The starting design is a nanobody against a TonB C-terminal domain-containing protein from a Chitinophagaceae bacterium.

Target: MKRQKLKRPPVQHRTRKVGELVEAVHQWPEFPGGGDVFMKYLDKVGKDVGEFLPKGVTKAYVQVEFIVDKDGVPVNFKILKGVKEGEELEDELIIRMEDMGTWKPALLHGKPVAKKMIQTITVEKP

Starting binder: QVQLVESGGGLVQPGRSLRLSCAASGYAVSVLSSAWYRQAPGKQRELVASITTLDRIRYADSVKGRFTISRDNGKNTVYLQMNSLKPEDTAVYYCNVRSNKYWGQGTQVTVSS

In silico complex, binder last:
């Protein structure tokens, strides 16, 4: 997937842009509480959205892309690999993951920068 | 700082229409999901409509076919077009971003029979 800079016509408003994406960083973004807490979060959210799996499907894998922006906010969610007839599941997953809290942003030369993240979420019925 | 300013509420007769606007600043409306909620006196806030970063839209059953959510990225604004208004739609309407994080001040909609 190509990197995208999120540009907006800001003339009528001041908006928080995603920020400049970088491929390499000195420090990766850190989920609140660290990597082990993040893995538990991913497991929990995958189970929480399991009720939205399409009929006849009890388990699926959804690959999600998002950006941790320079303020640590997870934004710009996209589904890289979804589930057939799984639009409701995908939307529920995005809405919940937007609320996963404020990360420590990535650092490059001591400055916070936006960094793209890709995660596979295992979704299963409760 | 993220700011959301709702406008477009008012007092209208049943069957009439209103268009609510939510002007956003501090973030681009295209990079986070947006929603309209409403709260009637003595009730919990309830989801009315939402639009995700994938441009997929959901409505509460009570408003399907009557309300339309939309987004104008150029104006950085989210809208709620409310048609065929009923007294049951009377509430303060709130614009929301990032689930529970950012809320506007609310705009009153009163549908008086």
């Amino acid at each position: 997937m190509k990197r995208q800079k999120l540009k907006r016509p800001p003339v009528q408003h001041r908006t928080r842009k995603v920020g400049e994406l970088v491929e390499a960083v000195h420090q990766w973004p850190e989920f609140p509480g660290g990597g082990d807490v993040f893995m538990k979060y991913l497991d929990k959210v995958g189970k929480d959205v399991g009720e939205f799996l399409p009929k006849g499907v009890t388990k699926a894998y959804v690959q999600v892309e998002f950006i941790v922006d320079k303020d640590g906010v997870p934004v710009n969610f996209k589904i890289l690999k979804g589930v057939k007839e799984g639009e409701e599941l995908e939307d529920e997953l995005i809405i919940r993951m937007e609320d996963m809290g404020t990360w420590k942003p990535a650092l490059l030369h001591g400055k916070p920068v936006a960094k793209k993240m890709i995660q596979t979420i295992t979704v299963e019925k409760p | 700082q993220v700011q959301l300013v709702e406008s477009g509420g008012g007092l209208v007769q049943p069957g009439r229409s209103l268009r609510l606007s939510c002007a956003a600043s501090g973030y681009a409306v295209s990079v986070l999901s947006s929603a309209w909620y409403r709260q009637a006196p003595g009730k919990q806030r309830e989801l009315v409509a939402s639009i995700t970063t994938l441009d997929r839209i959901r409505y509460a059953d009570s408003v399907k076919g009557r309300f339309t959510i939309s987004r104008d990225n150029g104006k950085n604004t989210v809208y709620l077009q409310m048609n065929s208004l009923k007294p049951e739609d009377t509430a303060v309407y709130y614009c929301n971003v990032r689930s529970n994080k950012y809320w506007g001040q609310g705009t009153q909609v009163t549908v008086s029979s």

All structures and binding outcomes here are computed predictions, not measurements. Residues are numbered sequentially along each chain, not by an antibody scheme.

In the binder's CDR1, V31 pairs backbones with target N76, and S33 hydrogen-bonds to target E98. CDR2 lies against a helix, where binder R56 and R58 form salt bridges with acidic side chains. In CDR3, binder R98 hydrogen-bonds to the backbone of target E98 and G101.

## Design 1: position 52

Q: Binder T52 hydrogen-bonds to target D91 and rests against D91 and I95. What does T to L at position 52 do?

A: Predicted affinity decreases sharply, and no reliable pose emerges. Leucine cannot make the hydroxyl's hydrogen bond, and its bulk may fit poorly in this setting.

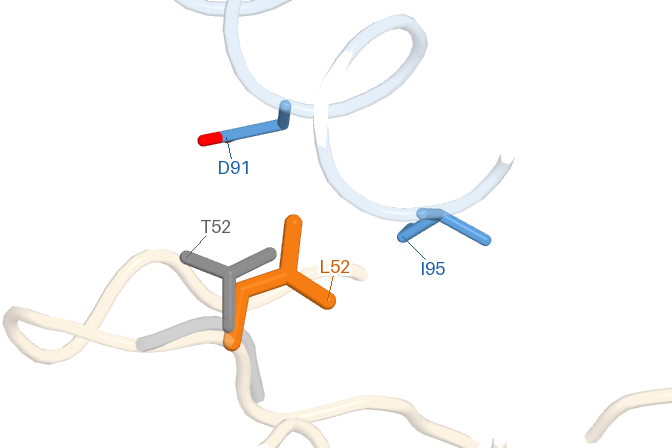
T to L at position 52 near target D91 and I95, with the old side chain gray, the new one orange and target residues blue. In every panel, a dashed line is a polar contact in that particular model; a bond that most other predictions lack is treated as absent in the text.

## Design 2: position 54

Q: Binder L54 in CDR2 leans on target I94. How does L to T at position 54 fare?

A: It is strongly disfavored by the calculation, and the binder's placement becomes uncertain. Shorter, more polar threonine probably gives up hydrophobic contact that this design relies on.

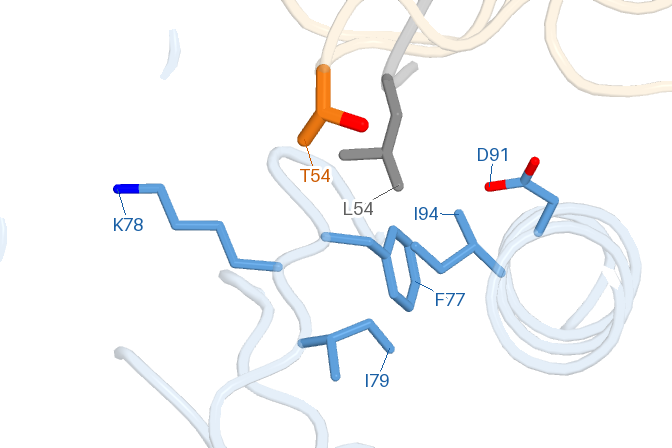
L to T at position 54, near target F77, K78 and I94.

## Design 3: positions 27 and 30

Q: In CDR1, binder Y27 grazes target R14, T15 and R16, while binder S30 has no lasting contact. What follows from Y to K at position 27 with S to D at position 30?

A: Predicted binding is greatly reduced, so the starting design remains the best so far. There is no dependable pose, and the sparse original contacts do not explain the loss.

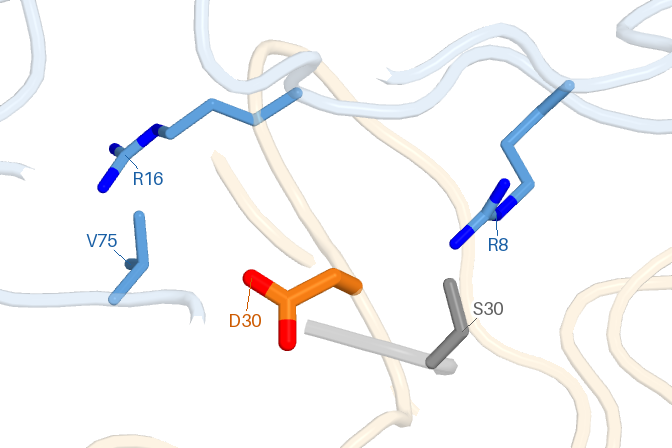
S to D at position 30, with target R8, R16 and V75.

## Design 4: position 101

Q: Binder K101 in CDR3 makes no consistent contact with the target. Does K to R at position 101 matter?

A: Predicted affinity increases greatly, making this the best design so far. The pose shifts, and R101 forms a salt bridge with target D99 and a hydrogen bond to its backbone. Binder N100 also bonds to D99, while binder R98 trades a backbone partner, target G101, for M100. Since the charge is unchanged, the likely advantage is arginine's broad guanidinium group, which donates hydrogen bonds in several directions.

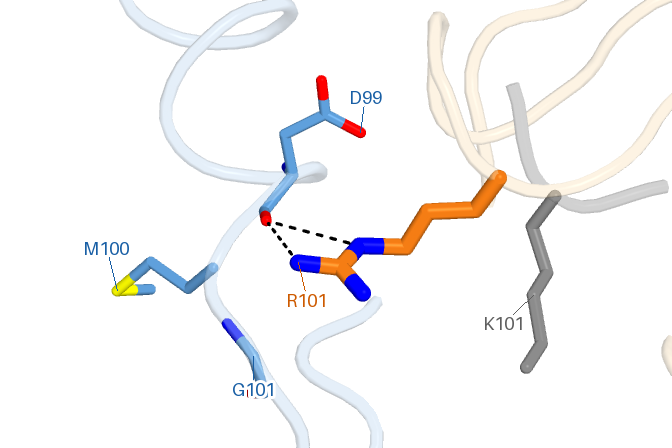
K to R at position 101, beside target D99, M100 and G101.

## Design 5: positions 28, 56 and 99

Q: Binder A28 brushes target T15 to K17, binder R56 forms salt bridges with target E90 and D91, and binder S99 skims target I95 and D99. With R101 kept, what comes of A to K at position 28, R to N at position 56 and S to E at position 99?

A: The combination is predicted to impair binding severely and yields no settled pose. Removing a positive charge and adding a negative one beside acidic target residues are plausible causes, though neither is isolated.

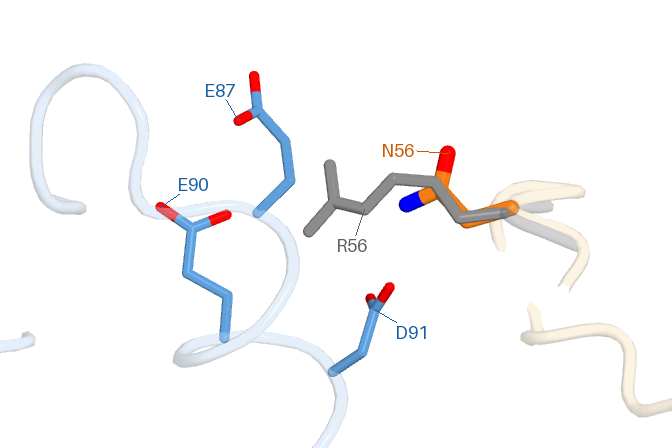
R to N at position 56, with target E87, E90 and D91.

## Design 6: positions 27, 32 and 58

Q: Binder Y27 lightly touches target R16, binder L32 sits on target V75 and E98, and binder R58 pairs with target D91. What about Y to F at position 27, L to V at position 32 and R to I at position 58?

A: Predicted binding is much reduced, with no trustworthy placement. The lost salt bridge or the shorter side chain at 32 could contribute, but the three effects cannot be separated.

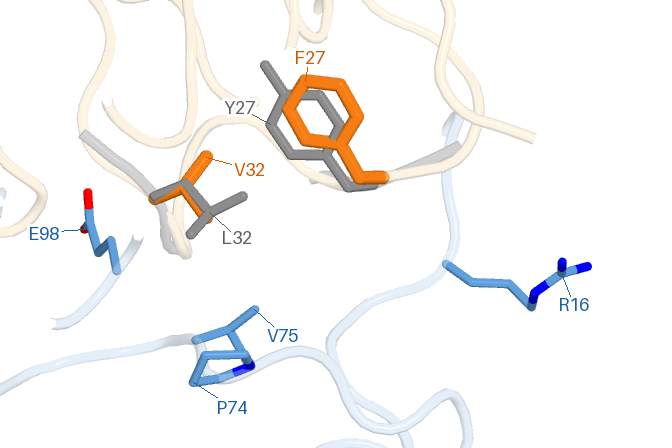
L to V at position 32 and Y to F at position 27, with target R16, V75 and E98.

## Design 7: position 99

Q: Binder S99 only just reaches target I95 and D99. What is the effect of S to D at position 99?

A: Predicted affinity decreases steeply, and the pose is unresolved. A carboxylate here is probably repelled by target E98 and D99, which would also fit the glutamate in design 5.

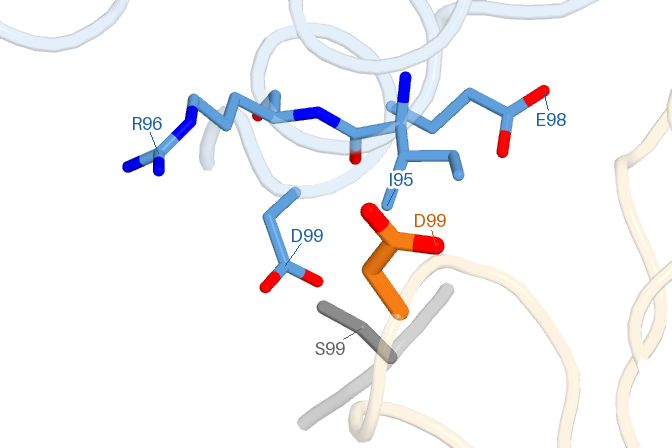
S to D at position 99, near target I95, E98 and D99.

## Design 8: position 99

Q: Starting from the same serine and its light contacts, what does S to G at position 99 do?

A: It is predicted to improve binding and is carried forward. G99 grazes target I95 and E98. Farther away, binder Y27 gains a hydrogen bond to target D69 and packing against V73 and V75, while binder L32 leaves target E98. Having no side chain may let CDR3 settle more easily beside the acidic helix.

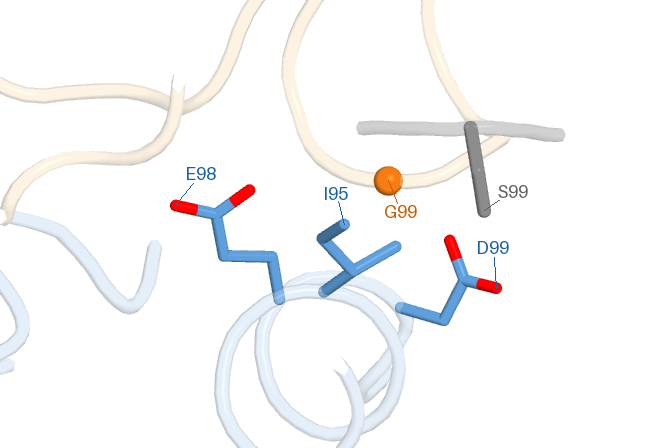
S to G at position 99, near target I95, E98 and D99.

## Design 9: positions 32 and 52

Q: Binder L32 now rests on target V75, and binder T52 still bonds to target D91. How does L to F at position 32 fare with T to L at position 52?

A: The pair is heavily disfavored by the calculation. In a shifted pose, F32 meets target V73 and E98, and L52 meets target D91, I94 and I95. Binder Y27 loses its newly gained contacts, suggesting that the added packing comes at a cost elsewhere.

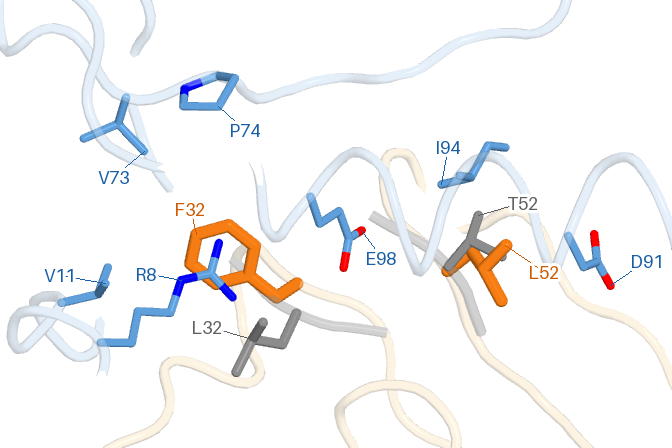
L to F at position 32 and T to L at position 52, with target V73, D91, I94 and E98.

## Design 10: positions 27 and 54

Q: Binder Y27 bonds to target D69 and covers V73 and V75, while binder L54 touches target K78 and I94. What happens with Y to R at position 27 and L to V at position 54?

A: Predicted binding is far weaker, and no clear pose is found. Losing the aromatic ring, shortening the leucine, or both may remove useful nonpolar contact.

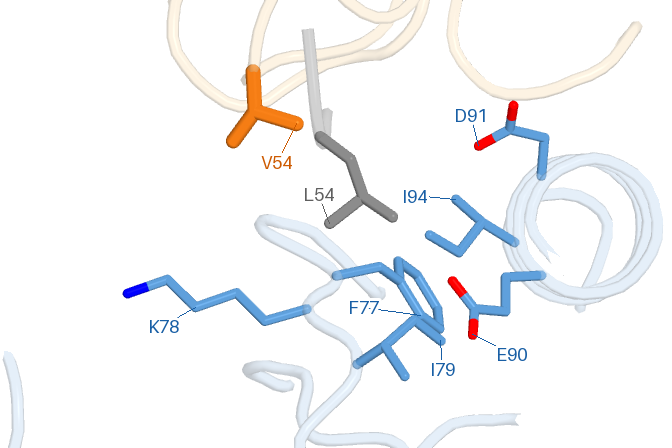
L to V at position 54, near target F77, K78 and I94.

## Design 11: positions 32 and 53

Q: Binder L32 contacts target V75, and binder T53 hydrogen-bonds to the backbone of target F77. What results from L to F at position 32 with T to V at position 53?

A: Predicted binding is improved, and both substitutions join the best design so far. F32 spans target V73 and V75, and V53 nestles against target F77 and I94. Binder T52 loses its bond to target D91 and its contact with I95, and binder L54 leaves target K78. The new hydrophobic packing seems to outweigh these losses, though neither substitution can be credited alone.

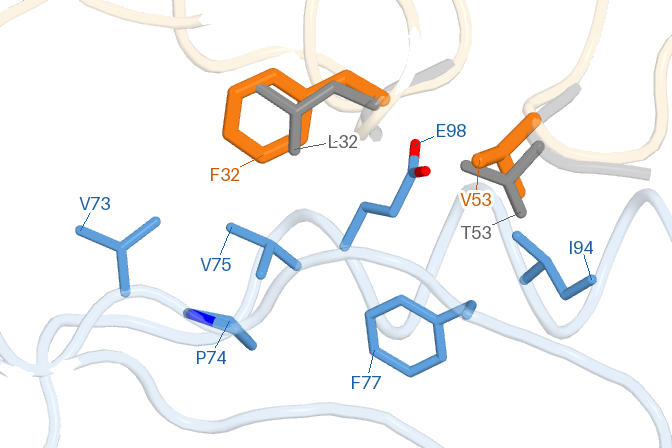
L to F at position 32 and T to V at position 53, with target V73, V75, F77 and I94.

## Design 12: position 52

Q: Binder T52 now lies against target D91 without a hydrogen bond. How does T to L at position 52 fare here?

A: Predicted affinity decreases greatly. The binder adopts a different pose, with L52 merely brushing target G101. With no hydrogen bond to the target at stake, leucine's size or shape is the likelier difficulty in this setting.

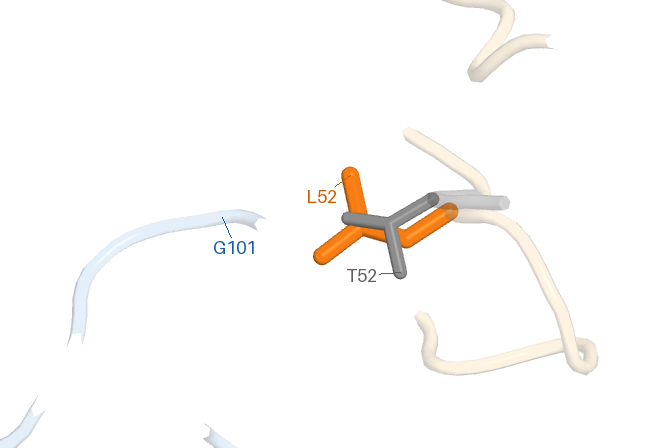
T to L at position 52, with target G101.

## Design 13: position 54

Q: Binder L54 now rests only on target I94. What does L to T at position 54 do alongside binder F32 and V53?

A: It is predicted to impair binding severely, leaving no reliable pose. As in design 2, this version of the binder may depend on leucine's hydrophobic reach.

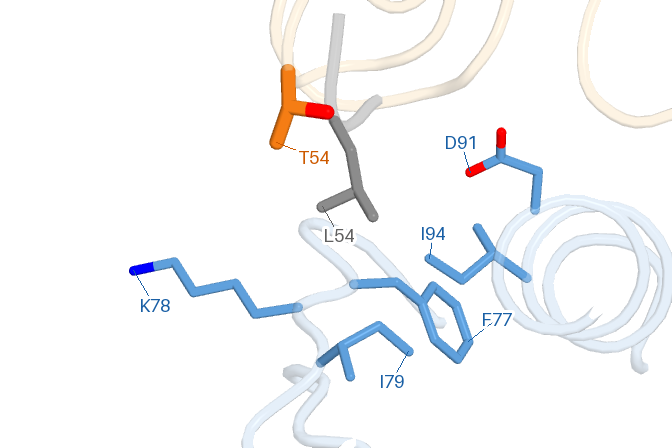
L to T at position 54, near target F77, K78 and I94.

## Design 14: position 32

Q: Binder F32 covers target V73 and V75. What follows from F to H at position 32?

A: Predicted binding is sharply reduced. H32 hydrogen-bonds to the backbone of target P74 and touches E98, but the pose shifts and binder Y27 loses target D69 and V73. A smaller, polar ring probably suits the two valines poorly.

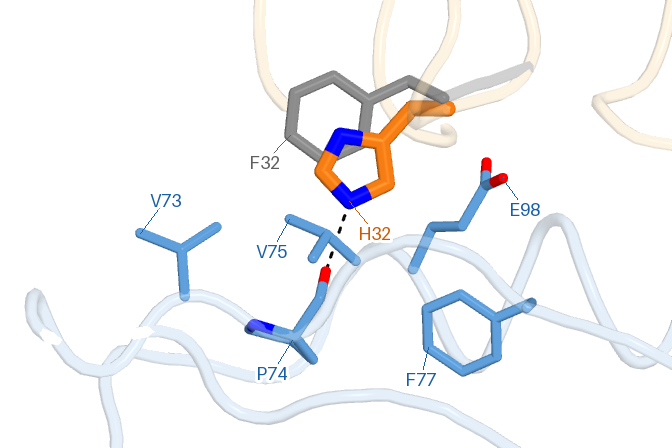
F to H at position 32, with target V73, P74, V75 and E98.

## Design 15: positions 32, 52 and 54

Q: Binder F32 lies on target V73 and V75, binder T52 on target D91, and binder L54 on target I94. What comes of F to W at position 32, T to L at position 52 and L to T at position 54 together?

A: The combination is favored by the calculation and becomes the best design so far. W32 covers target V73, V75 and E98 and hydrogen-bonds to the P74 backbone. L52 rests on target D91, while T54 only skims target F77, K78 and I94. Binder G99 gains a backbone hydrogen bond to target E98, although binder Y27 and V53 lose target V75 and I94, respectively.

Tryptophan offers both a broad aromatic face and a hydrogen-bond donor. It may anchor the binder so that two substitutions disfavored singly become tolerable, but those two could also compensate for each other, one adding bulk as the other removes it.

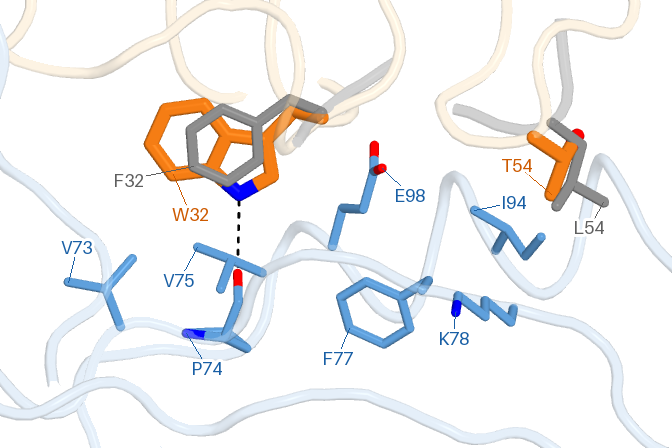
F to W at position 32 and L to T at position 54, with target V73, P74, V75, F77 and I94.

## Design 16: position 52

Q: Binder L52 sits against target D91. Does L to I at position 52 make a difference?

A: Predicted binding is essentially unchanged, so leucine stays. I52 reaches target I94 and I95 as well as D91, but the extra contact brings no clear computed benefit.

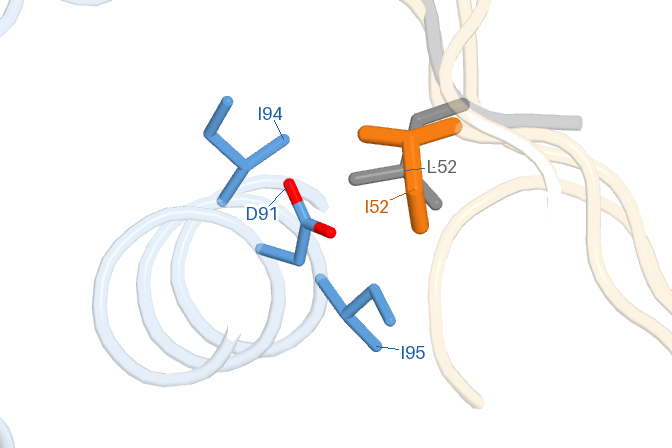
L to I at position 52, with target D91, I94 and I95.

## What the predictions favor

Design 15 is the best overall, with a confidently modelled interface and far better predicted binding than the start. It carries W32, L52, V53, T54, G99 and R101.

Final binder: QVQLVESGGGLVQPGRSLRLSCAASGYAVSVWSSAWYRQAPGKQRELVASILVTDRIRYADSVKGRFTISRDNGKNTVYLQMNSLKPEDTAVYYCNVRGNRYWGQGTQVTVSS

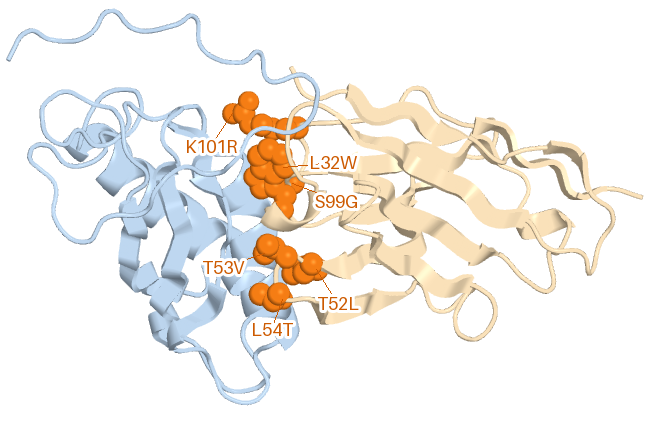
The final complex, with the target pale blue, the binder pale orange and side chains that differ from the start as orange spheres.

Along the target's strand at V73 to V75, the predictions favor large aromatic side chains that also donate hydrogen bonds: binder W32 to the target P74 backbone, and binder Y27 to target D69. Binder V31 and S33 keep their bonds to target N76 and E98, and nonpolar binder V53 meets target F77.

Against the acidic helix, they favor arginine: binder R56 and R58 around target E90 and D91, and binder R98 and R101 around target E98 to M100. Glycine is the preferred residue of those tried at binder position 99.

They disfavor an acidic residue at binder position 99, histidine at 32, and the combinations that remove Y27, R56 or R58. Binder positions 52 and 54 depend on their surroundings: replacing T52 with leucine or L54 with threonine is strongly disfavored singly, and the two are favored only as a set with W32.